# Nanobody substitutions against a Blautia Hpt domain-containing protein

Target, an Hpt domain-containing protein from Blautia: MNLAECYGEMGADYQGTMQRLCSEKLIERIVLKFLEDPSFGQLQEGLEMHNHQQAFQAAHTLKGISQNLGFTKLGEASAELTDSLRKALDSTAYVQFEQVKSEYTTAIRTIEKYREGK

Starting nanobody, numbered sequentially along the chain: QVQLQESGGGLVQPGGSLRLSCAASGRILLNYKLGWFRQAPGKGREFVASIRLATGYADYTDSVKGRFTISRDNAKNTMYLQMNNLKPEDTATYYCARRRPGIIGYGESDYDHWGQGTQVTVSS

Computed backbone of the complex, before any changes:
Amino acid sequence: MNLAECYGEMGADYQGTMQRLCSEKLIERIVLKFLEDPSFGQLQEGLEMHNHQQAFQAAHTLKGISQNLGFTKLGEASAELTDSLRKALDSTAYVQFEQVKSEYTTAIRTIEKYREGK
Amino acid sequence: QVQLQESGGGLVQPGGSLRLSCAASGRILLNYKLGWFRQAPGKGREFVASIRLATGYADYTDSVKGRFTISRDNAKNTMYLQMNNLKPEDTATYYCARRRPGIIGYGESDYDHWGQGTQVTVSS
Repeated sequence: MNLAECYGEMGADYQGTMQRLCSEKLIERIVLKFLEDPSFGQLQEGLEMHNHQQAFQAAHTLKGISQNLGFTKLGEASAELTDSLRKALDSTAYVQFEQVKSEYTTAIRTIEKYREGK
Repeated sequence: QVQLQESGGGLVQPGGSLRLSCAASGRILLNYKLGWFRQAPGKGREFVASIRLATGYADYTDSVKGRFTISRDNAKNTMYLQMNNLKPEDTATYYCARRRPGIIGYGESDYDHWGQGTQVTVSS
């Protein structure tokens, strides 16, 4: 599948991302680099260790990366979690993390499929 | 802090099957990969297979494609290697290992934690 189809499969905003970054080659490079981004792991670790500062910073970073890449669903889930973590580390954050995990898994799976077929 | 323990090795005839397990203790992050390497006597460690924990997506070295299957059970913090149609050339010590994100490659230097190894011997 091509890059536009990859975005379509994950429900991401290819047109908006193309308008911001103006290069399909650049978008492809940073999409593939996302497979190696540490932010999700840092978020998971922070939450599991009850490290509020680490969890908040990782969620905020993941939100920013997702928005830059046009990963709408992961970006929205990360933004919701970031807003909750700005206030407190409580049961709401752990519930919201499950949606972030779901959207992260979908994004990674789709990018892996794209990489294999290219 | 993470400890990896392999099991399931043994002696098997050519054409036989074995299933290796790698039990991880400690925290397992979903953006990590786990992998299997093997080392025959007098040789370096070579990559066999890897799996991304979040998705189950697997990579294999060419010589094992179609014969070996890597899988994982995140609830049990355990990775598996099903080895079918074993050949004498598969004889080696098999190691499980953890790969950190941000490192690209299949070499042993890309992995930051290793198990002790389990012996697989394929002999008539």

All structures and binding effects described here are inferred by computation, and none has been measured.

## Arginine 52 to lysine and isoleucine 103 to phenylalanine

This variant is predicted to destabilize the complex severely relative to the starting nanobody, which serves as the reference. There, Arg52 in CDR2 forms salt bridges with target Glu36 and Glu112, hydrogen-bonds to the Leu35 backbone and rests against Ile108, while Ile103 in CDR3 only grazes Glu36. The variant yields no reliable binding pose. Lysine keeps the charge but may be unable to bridge as many partners as arginine's branched tip, although the bulkier Phe103 could also be responsible.

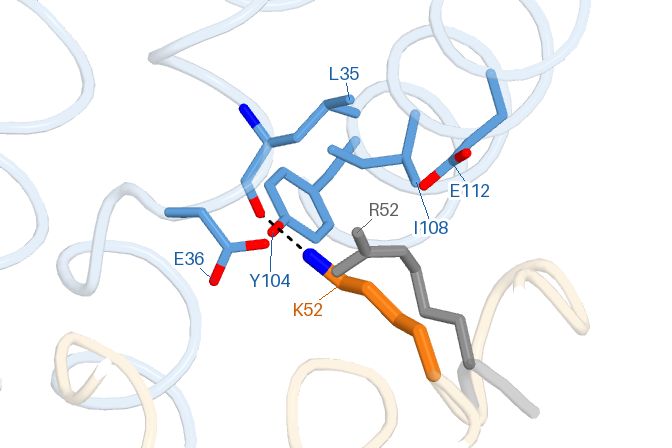
Arginine 52 to lysine near target Leu35, Glu36, Ile108 and Glu112, with the old side chain gray, the new one orange and target residues blue. In every panel, a dashed line is a polar contact in that particular model; the text counts only contacts that most of the models share.

## Arginine 27 to alanine and isoleucine 104 to leucine

Predicted affinity falls steeply. Arg27 in CDR1 lies across target Glu45 and Met49 and pairs with Glu48, whereas alanine only brushes Glu48. Nanobody position 104, in CDR3, goes from marginal contact with target Glu36 to no consistent contact. The lost coverage at position 27 is the likelier cause, but the substitutions are not tested separately.

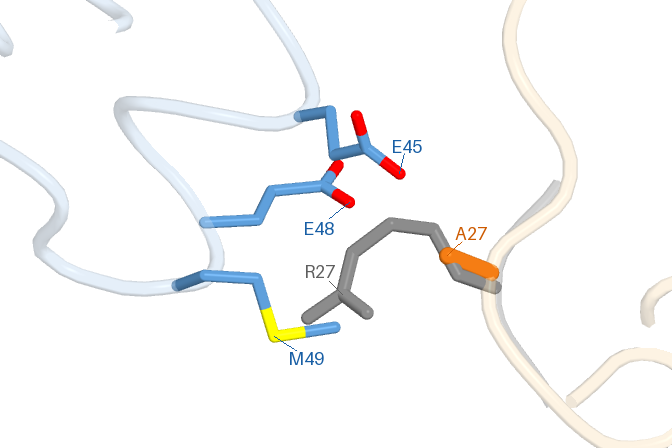
Arginine 27 to alanine beside target Glu45, Glu48 and Met49.

## Leucine 29 to tyrosine and asparagine 31 to glycine

The predicted effect of this CDR1 pair is strongly negative. Leu29 sits against target Gly41, Gln44 and Glu45, while the larger tyrosine trades Gly41 for Glu48. Gly31 has no side chain to replace the contact of Asn31 with target Tyr104.

Elsewhere, Arg27 loses target Glu45 and the Gly102 backbone loses a hydrogen bond to target Glu36. Gains such as a salt bridge from nanobody Lys33 to Glu36 apparently do not compensate.

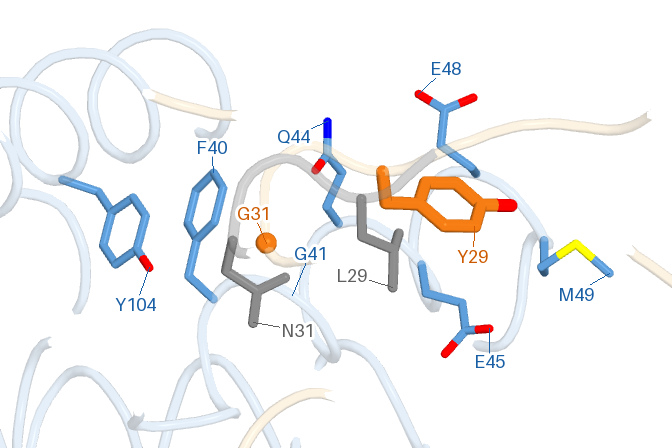
Leucine 29 to tyrosine and asparagine 31 to glycine, with target residues including Gly41, Gln44, Glu45, Glu48 and Tyr104.

## Leucine 29 to phenylalanine and glycine 102 to proline

The variant underperforms badly in silico and cannot be placed on the target with confidence. In the reference, Gly102 in CDR3 hydrogen-bonds through its backbone to target Glu36. Proline lacks the amide hydrogen and restricts the loop's shape, which could disrupt that arrangement. An aromatic ring may also be too large for the spot Leu29 occupies over target Gly41.

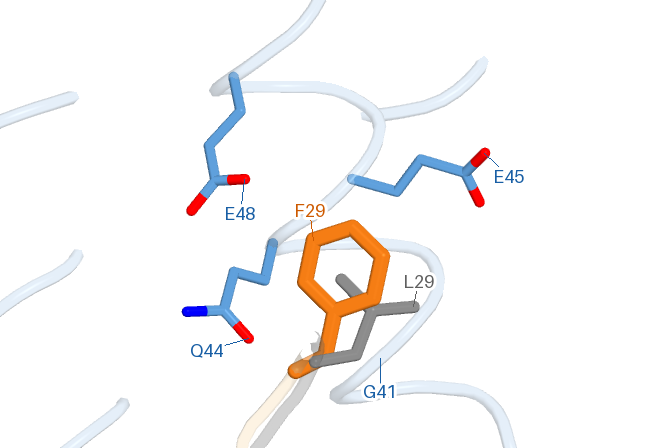
Leucine 29 to phenylalanine near target Gly41, Gln44, Glu45 and Glu48.

## Arginine 27 to lysine and proline 101 to asparagine

Predicted affinity falls sharply, and no dependable pose emerges. Lysine could still pair with target Glu48, but may cover Glu45 and Met49 less well than arginine. Nanobody Pro101 makes only glancing contact with target Glu36, though replacing it could loosen CDR3. The blame cannot be assigned to either substitution.

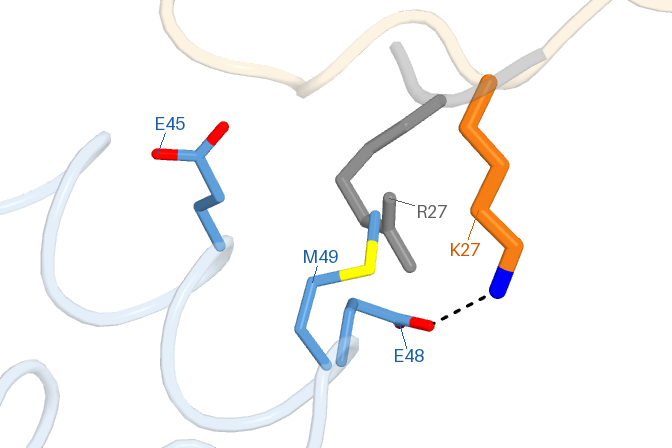
Arginine 27 to lysine next to target Glu45, Glu48 and Met49.

## Alanine 54 to methionine and threonine 55 to histidine

These CDR2 substitutions are predicted to destabilize the complex greatly. In the reference, Thr55 nestles against target Ile108, Arg109 and Glu112 and hydrogen-bonds to Glu112, while Ala54 just reaches target Tyr104 and Thr105. The variant has no trustworthy pose, plausibly because the larger side chains crowd a turn lying close to the target helix.

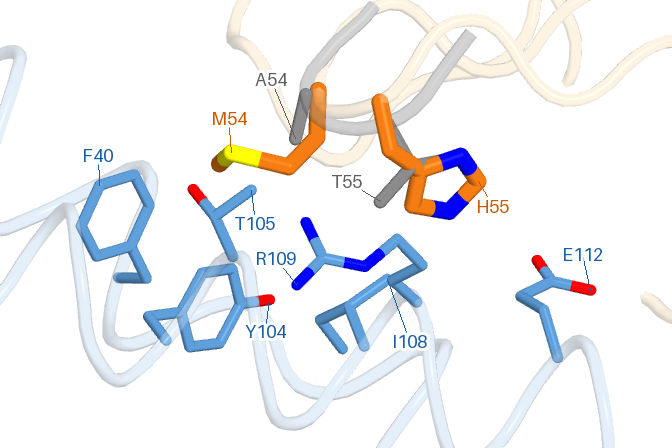
Alanine 54 to methionine and threonine 55 to histidine, with target residues including Tyr104, Thr105, Ile108, Arg109 and Glu112.

## Tyrosine 57 to aspartate

The predicted effect is negative. Tyr57 in CDR2 lies against target Glu112 and Glu116 and hydrogen-bonds to the latter. Aspartate still touches Glu112 but puts a negative charge near both glutamates, and nanobody Thr55 loses its hydrogen bond to Glu112. Repulsion and reduced surface contact probably both contribute.

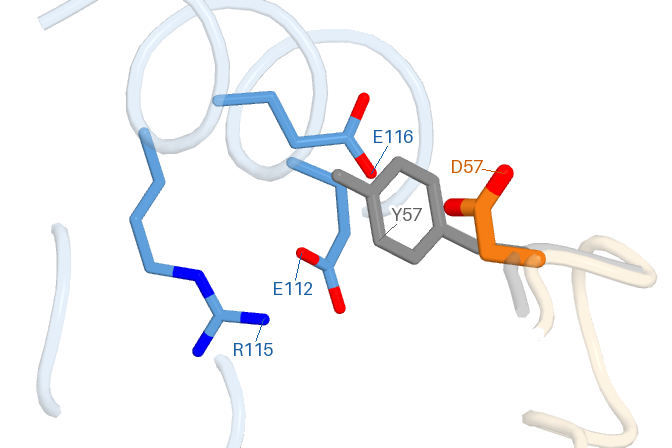
Tyrosine 57 to aspartate facing target Glu112, Arg115 and Glu116.

## Leucine 30 to aspartate and tyrosine 57 to asparagine

In silico, this variant underperforms by a wide margin and has no credible pose. Leu30 in CDR1 normally contacts target Phe40 and Lys101, with its backbone hydrogen-bonded to Gln44. Aspartate might pair with the lysine, but is a poor replacement for a hydrophobic side chain in this setting. Asn57 also gives up the ring that covers target Glu112 and Glu116, so either loss may matter.

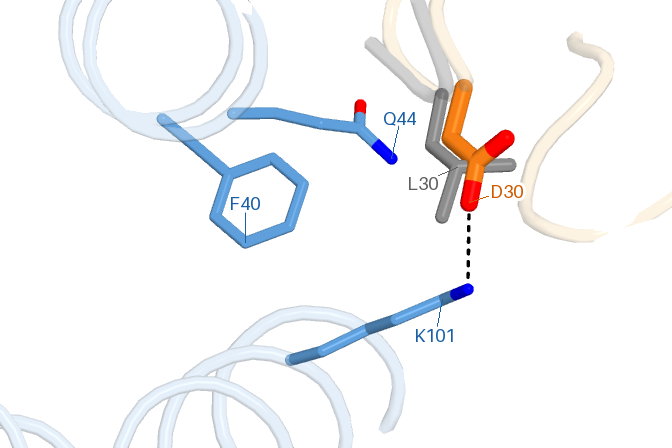
Leucine 30 to aspartate among target Phe40, Gln44 and Lys101.

## Tyrosine 57 to lysine and glycine 102 to lysine

A large fall in predicted affinity follows. Lys57 keeps tyrosine's contacts with target Glu112 and Glu116 and forms a salt bridge with Glu116. Lys102 still hydrogen-bonds to target Glu36 through its backbone, but the backbone-to-backbone bond is gone. These contacts do not explain so large a loss. The CDR3 loop may need glycine's flexibility, or an exposed salt bridge may be worth less than tyrosine's ring.

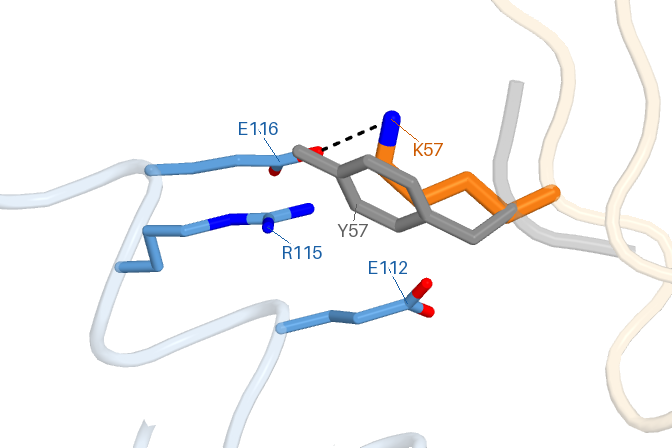
Tyrosine 57 to lysine alongside target Glu112, Arg115 and Glu116.

## Arginine 27 to leucine and proline 101 to leucine

The variant outperforms the starting nanobody in silico and becomes the reference. Leu27 gives up the salt bridge but lies against target Glu45, Glu48 and Met49. Leu101 contacts target Pro38, where proline only skimmed Glu36.

Glutamate side chains have nonpolar stems, so both leucines plausibly add hydrophobic packing, though their shares are unknown. The gain comes even as nanobody Gly102 loses its backbone-to-backbone bond with target Glu36 and nanobody Asp59 approaches the like-charged target Glu116.

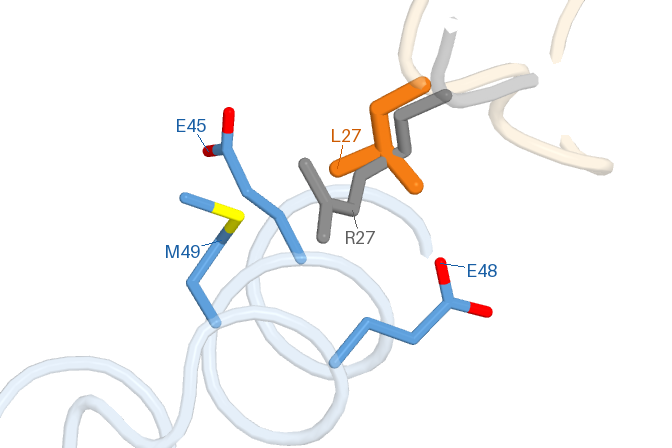
Arginine 27 to leucine against target Glu45, Glu48 and Met49.

## Leucine 30 to methionine

This substitution is predicted to destabilize the complex drastically relative to the new reference. Leu30 rests on target Lys101 and bonds to Gln44 through its backbone, but with methionine no reliable pose is found. Since both residues are hydrophobic, the site probably depends on leucine's compact, branched shape.

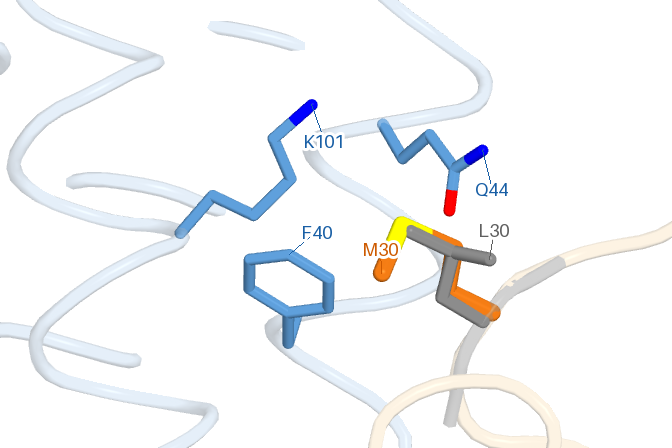
Leucine 30 to methionine near target Phe40, Gln44 and Lys101.

## Leucine 29 to proline

Predicted affinity rises, and this variant takes over as the reference. Proline keeps leucine's contacts with target Gly41 and Glu45 but leaves Gln44, which nanobody Leu27 now reaches. Nanobody Asn31 gains a hydrogen bond to the target Asp37 backbone, while the Ile28 backbone loses one to Gln44. The small, rigid ring may hold CDR1 in a shape that seats its neighbors better.

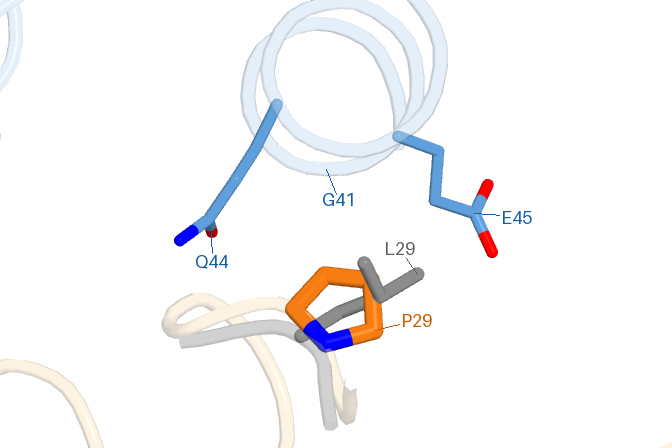
Leucine 29 to proline over target Gly41, Gln44 and Glu45.

## Isoleucine 104 to alanine and tyrosine 111 to phenylalanine

The predicted effect is positive, and both substitutions are carried into the reference. Neither CDR3 position touches the target consistently before or after, so contacts do not account for the gain. An indirect effect on the loop's conformation is possible.

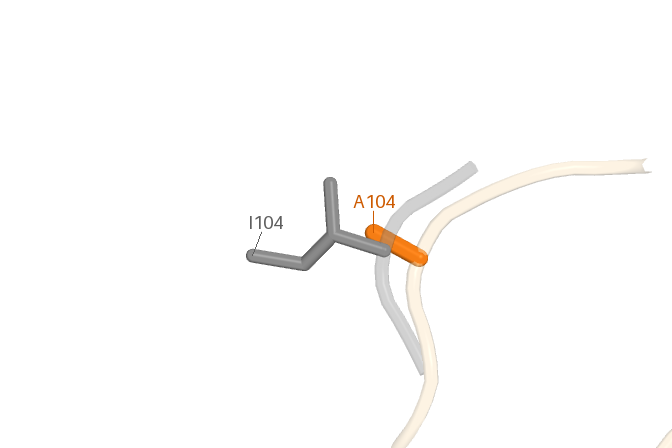
Isoleucine 104 to alanine, with no target residue near enough to be drawn.

## Asparagine 31 to arginine and threonine 55 to serine

This pair underperforms heavily in silico, leaving the pose uncertain. Asn31 fits against target Tyr104 and bonds to the Asp37 backbone, a site for which arginine may be too long. Serine keeps the hydroxyl with which Thr55 can bond to target Glu112, but lacks the methyl group that probably helps it pack near Ile108.

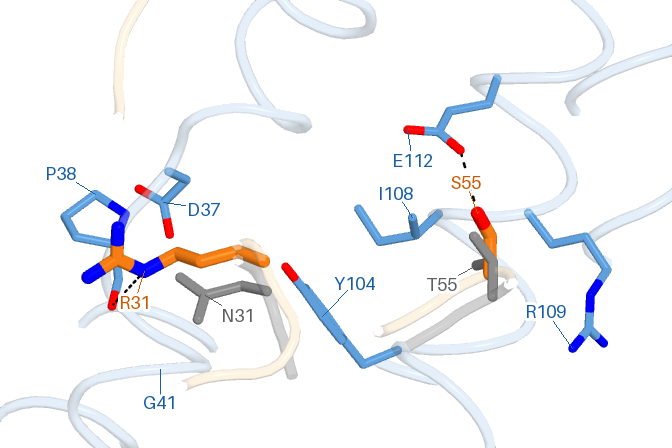
Asparagine 31 to arginine and threonine 55 to serine, with target residues including Asp37, Tyr104, Ile108 and Glu112.

## Leucine 27 to lysine

Predicted affinity falls a long way. Leucine spans target Gln44, Glu45 and Glu48, whereas lysine reaches only Glu48, with which it forms a salt bridge. Nanobody Leu30 regains target Phe40 and Arg52 regains its salt bridge to Glu36, yet neither rescues the variant. This single substitution suggests that broad packing matters more at position 27 than charge pairing.

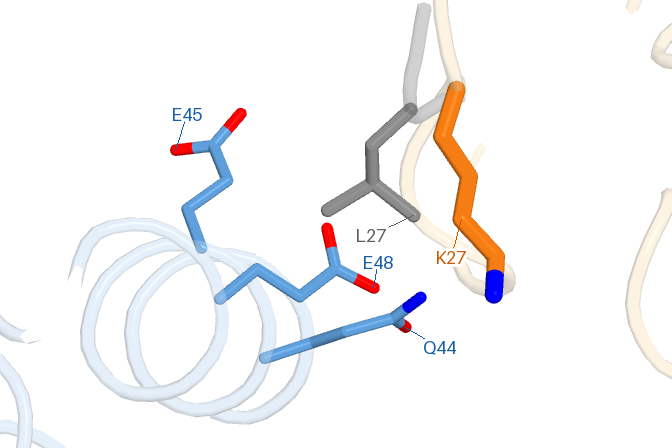
Leucine 27 to lysine beside target Gln44, Glu45 and Glu48.

## Proline 29 to leucine and leucine 101 to asparagine

The variant is predicted to destabilize the complex. Leu29 recovers its contact with target Gln44, and the nanobody Ile28 backbone bonds to Gln44 again, but Leu27 loses that residue and Asn31 loses its bond to target Asp37. This undoes the rearrangement seen with proline and probably explains part of the loss.

Asn101 still touches target Pro38, though with a more polar side chain, and neighboring Gly102 loses its hydrogen bond to target Glu36.

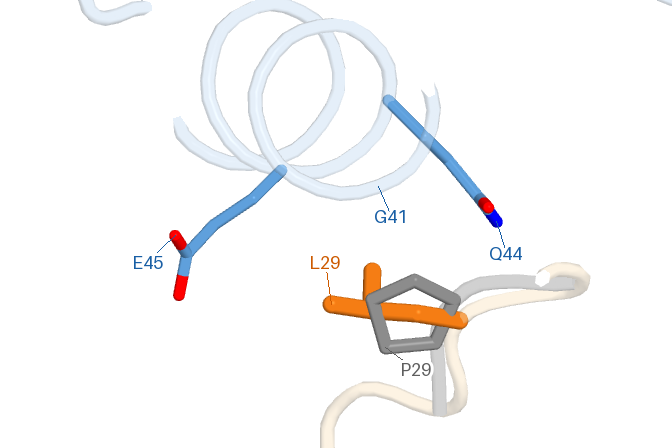
Proline 29 to leucine near target Gly41, Gln44 and Glu45.

## Asparagine 31 to arginine and threonine 55 to isoleucine

The predicted effect is strongly negative. The nanobody shifts on the target, and Arg31 leaves target Asp37 and Tyr104 for a salt bridge and a backbone hydrogen bond with Glu45. Ile55, which has no hydroxyl to offer target Glu112, settles against Tyr104 and Ile108. Nanobody Leu27 loses target Gln44, Glu45 and Glu48, so the new contacts seem to come at the expense of the established fit.

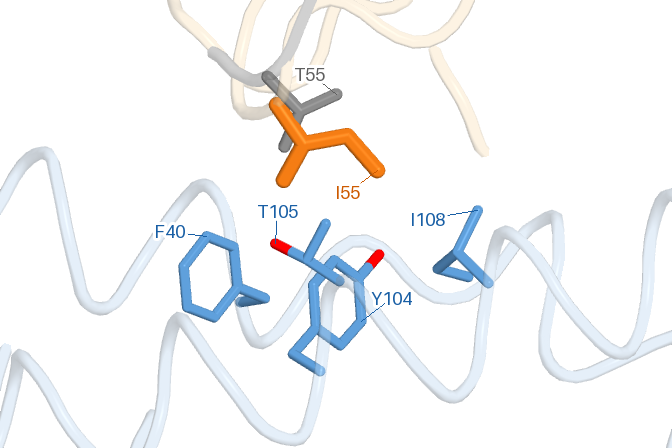
Threonine 55 to isoleucine, with the old nanobody laid onto the new pose near target Phe40, Tyr104, Thr105 and Ile108.

## The final design and what the target favors

The best design combines arginine 27 to leucine, leucine 29 to proline, proline 101 to leucine, isoleucine 104 to alanine and tyrosine 111 to phenylalanine. It far outperforms the starting nanobody in silico, and its interface is predicted with confidence.

Final nanobody: QVQLQESGGGLVQPGGSLRLSCAASGLIPLNYKLGWFRQAPGKGREFVASIRLATGYADYTDSVKGRFTISRDNAKNTMYLQMNNLKPEDTATYYCARRRLGIAGYGESDFDHWGQGTQVTVSS

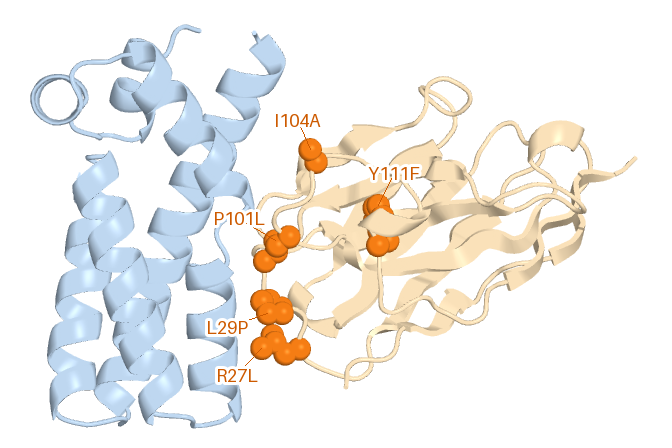
The final complex, with the target pale blue, the nanobody pale orange and side chains that differ from the start as orange spheres.

In CDR1, the predictions favor close fit over added charge. Leu27 covers target Gln44, Glu45 and Glu48, a compact Pro29 sits over Gly41, and branched Leu30 meets Lys101. The short, polar Asn31 reaches target Tyr104 and the Asp37 backbone.

In CDR2, they favor the original residues: Arg52 bridging the target's Leu35 backbone and Glu112, small Thr55 with its hydroxyl toward Glu112, and aromatic Tyr57 over Glu112 and Glu116. In CDR3, the best design pairs Arg99, which no variant alters, with target Glu36, keeps Gly102 bonded to that same residue, and sets hydrophobic Leu101 against target Pro38.

Single substitutions argue against lysine at nanobody position 27, methionine at 30 and aspartate at 57. With less certainty, paired ones argue against aromatics at 29, arginine at 31, bulk at 54 and 55, and replacing Arg52 or Gly102. Although this surface is rich in glutamate, no variant that introduces lysine or arginine raises predicted affinity.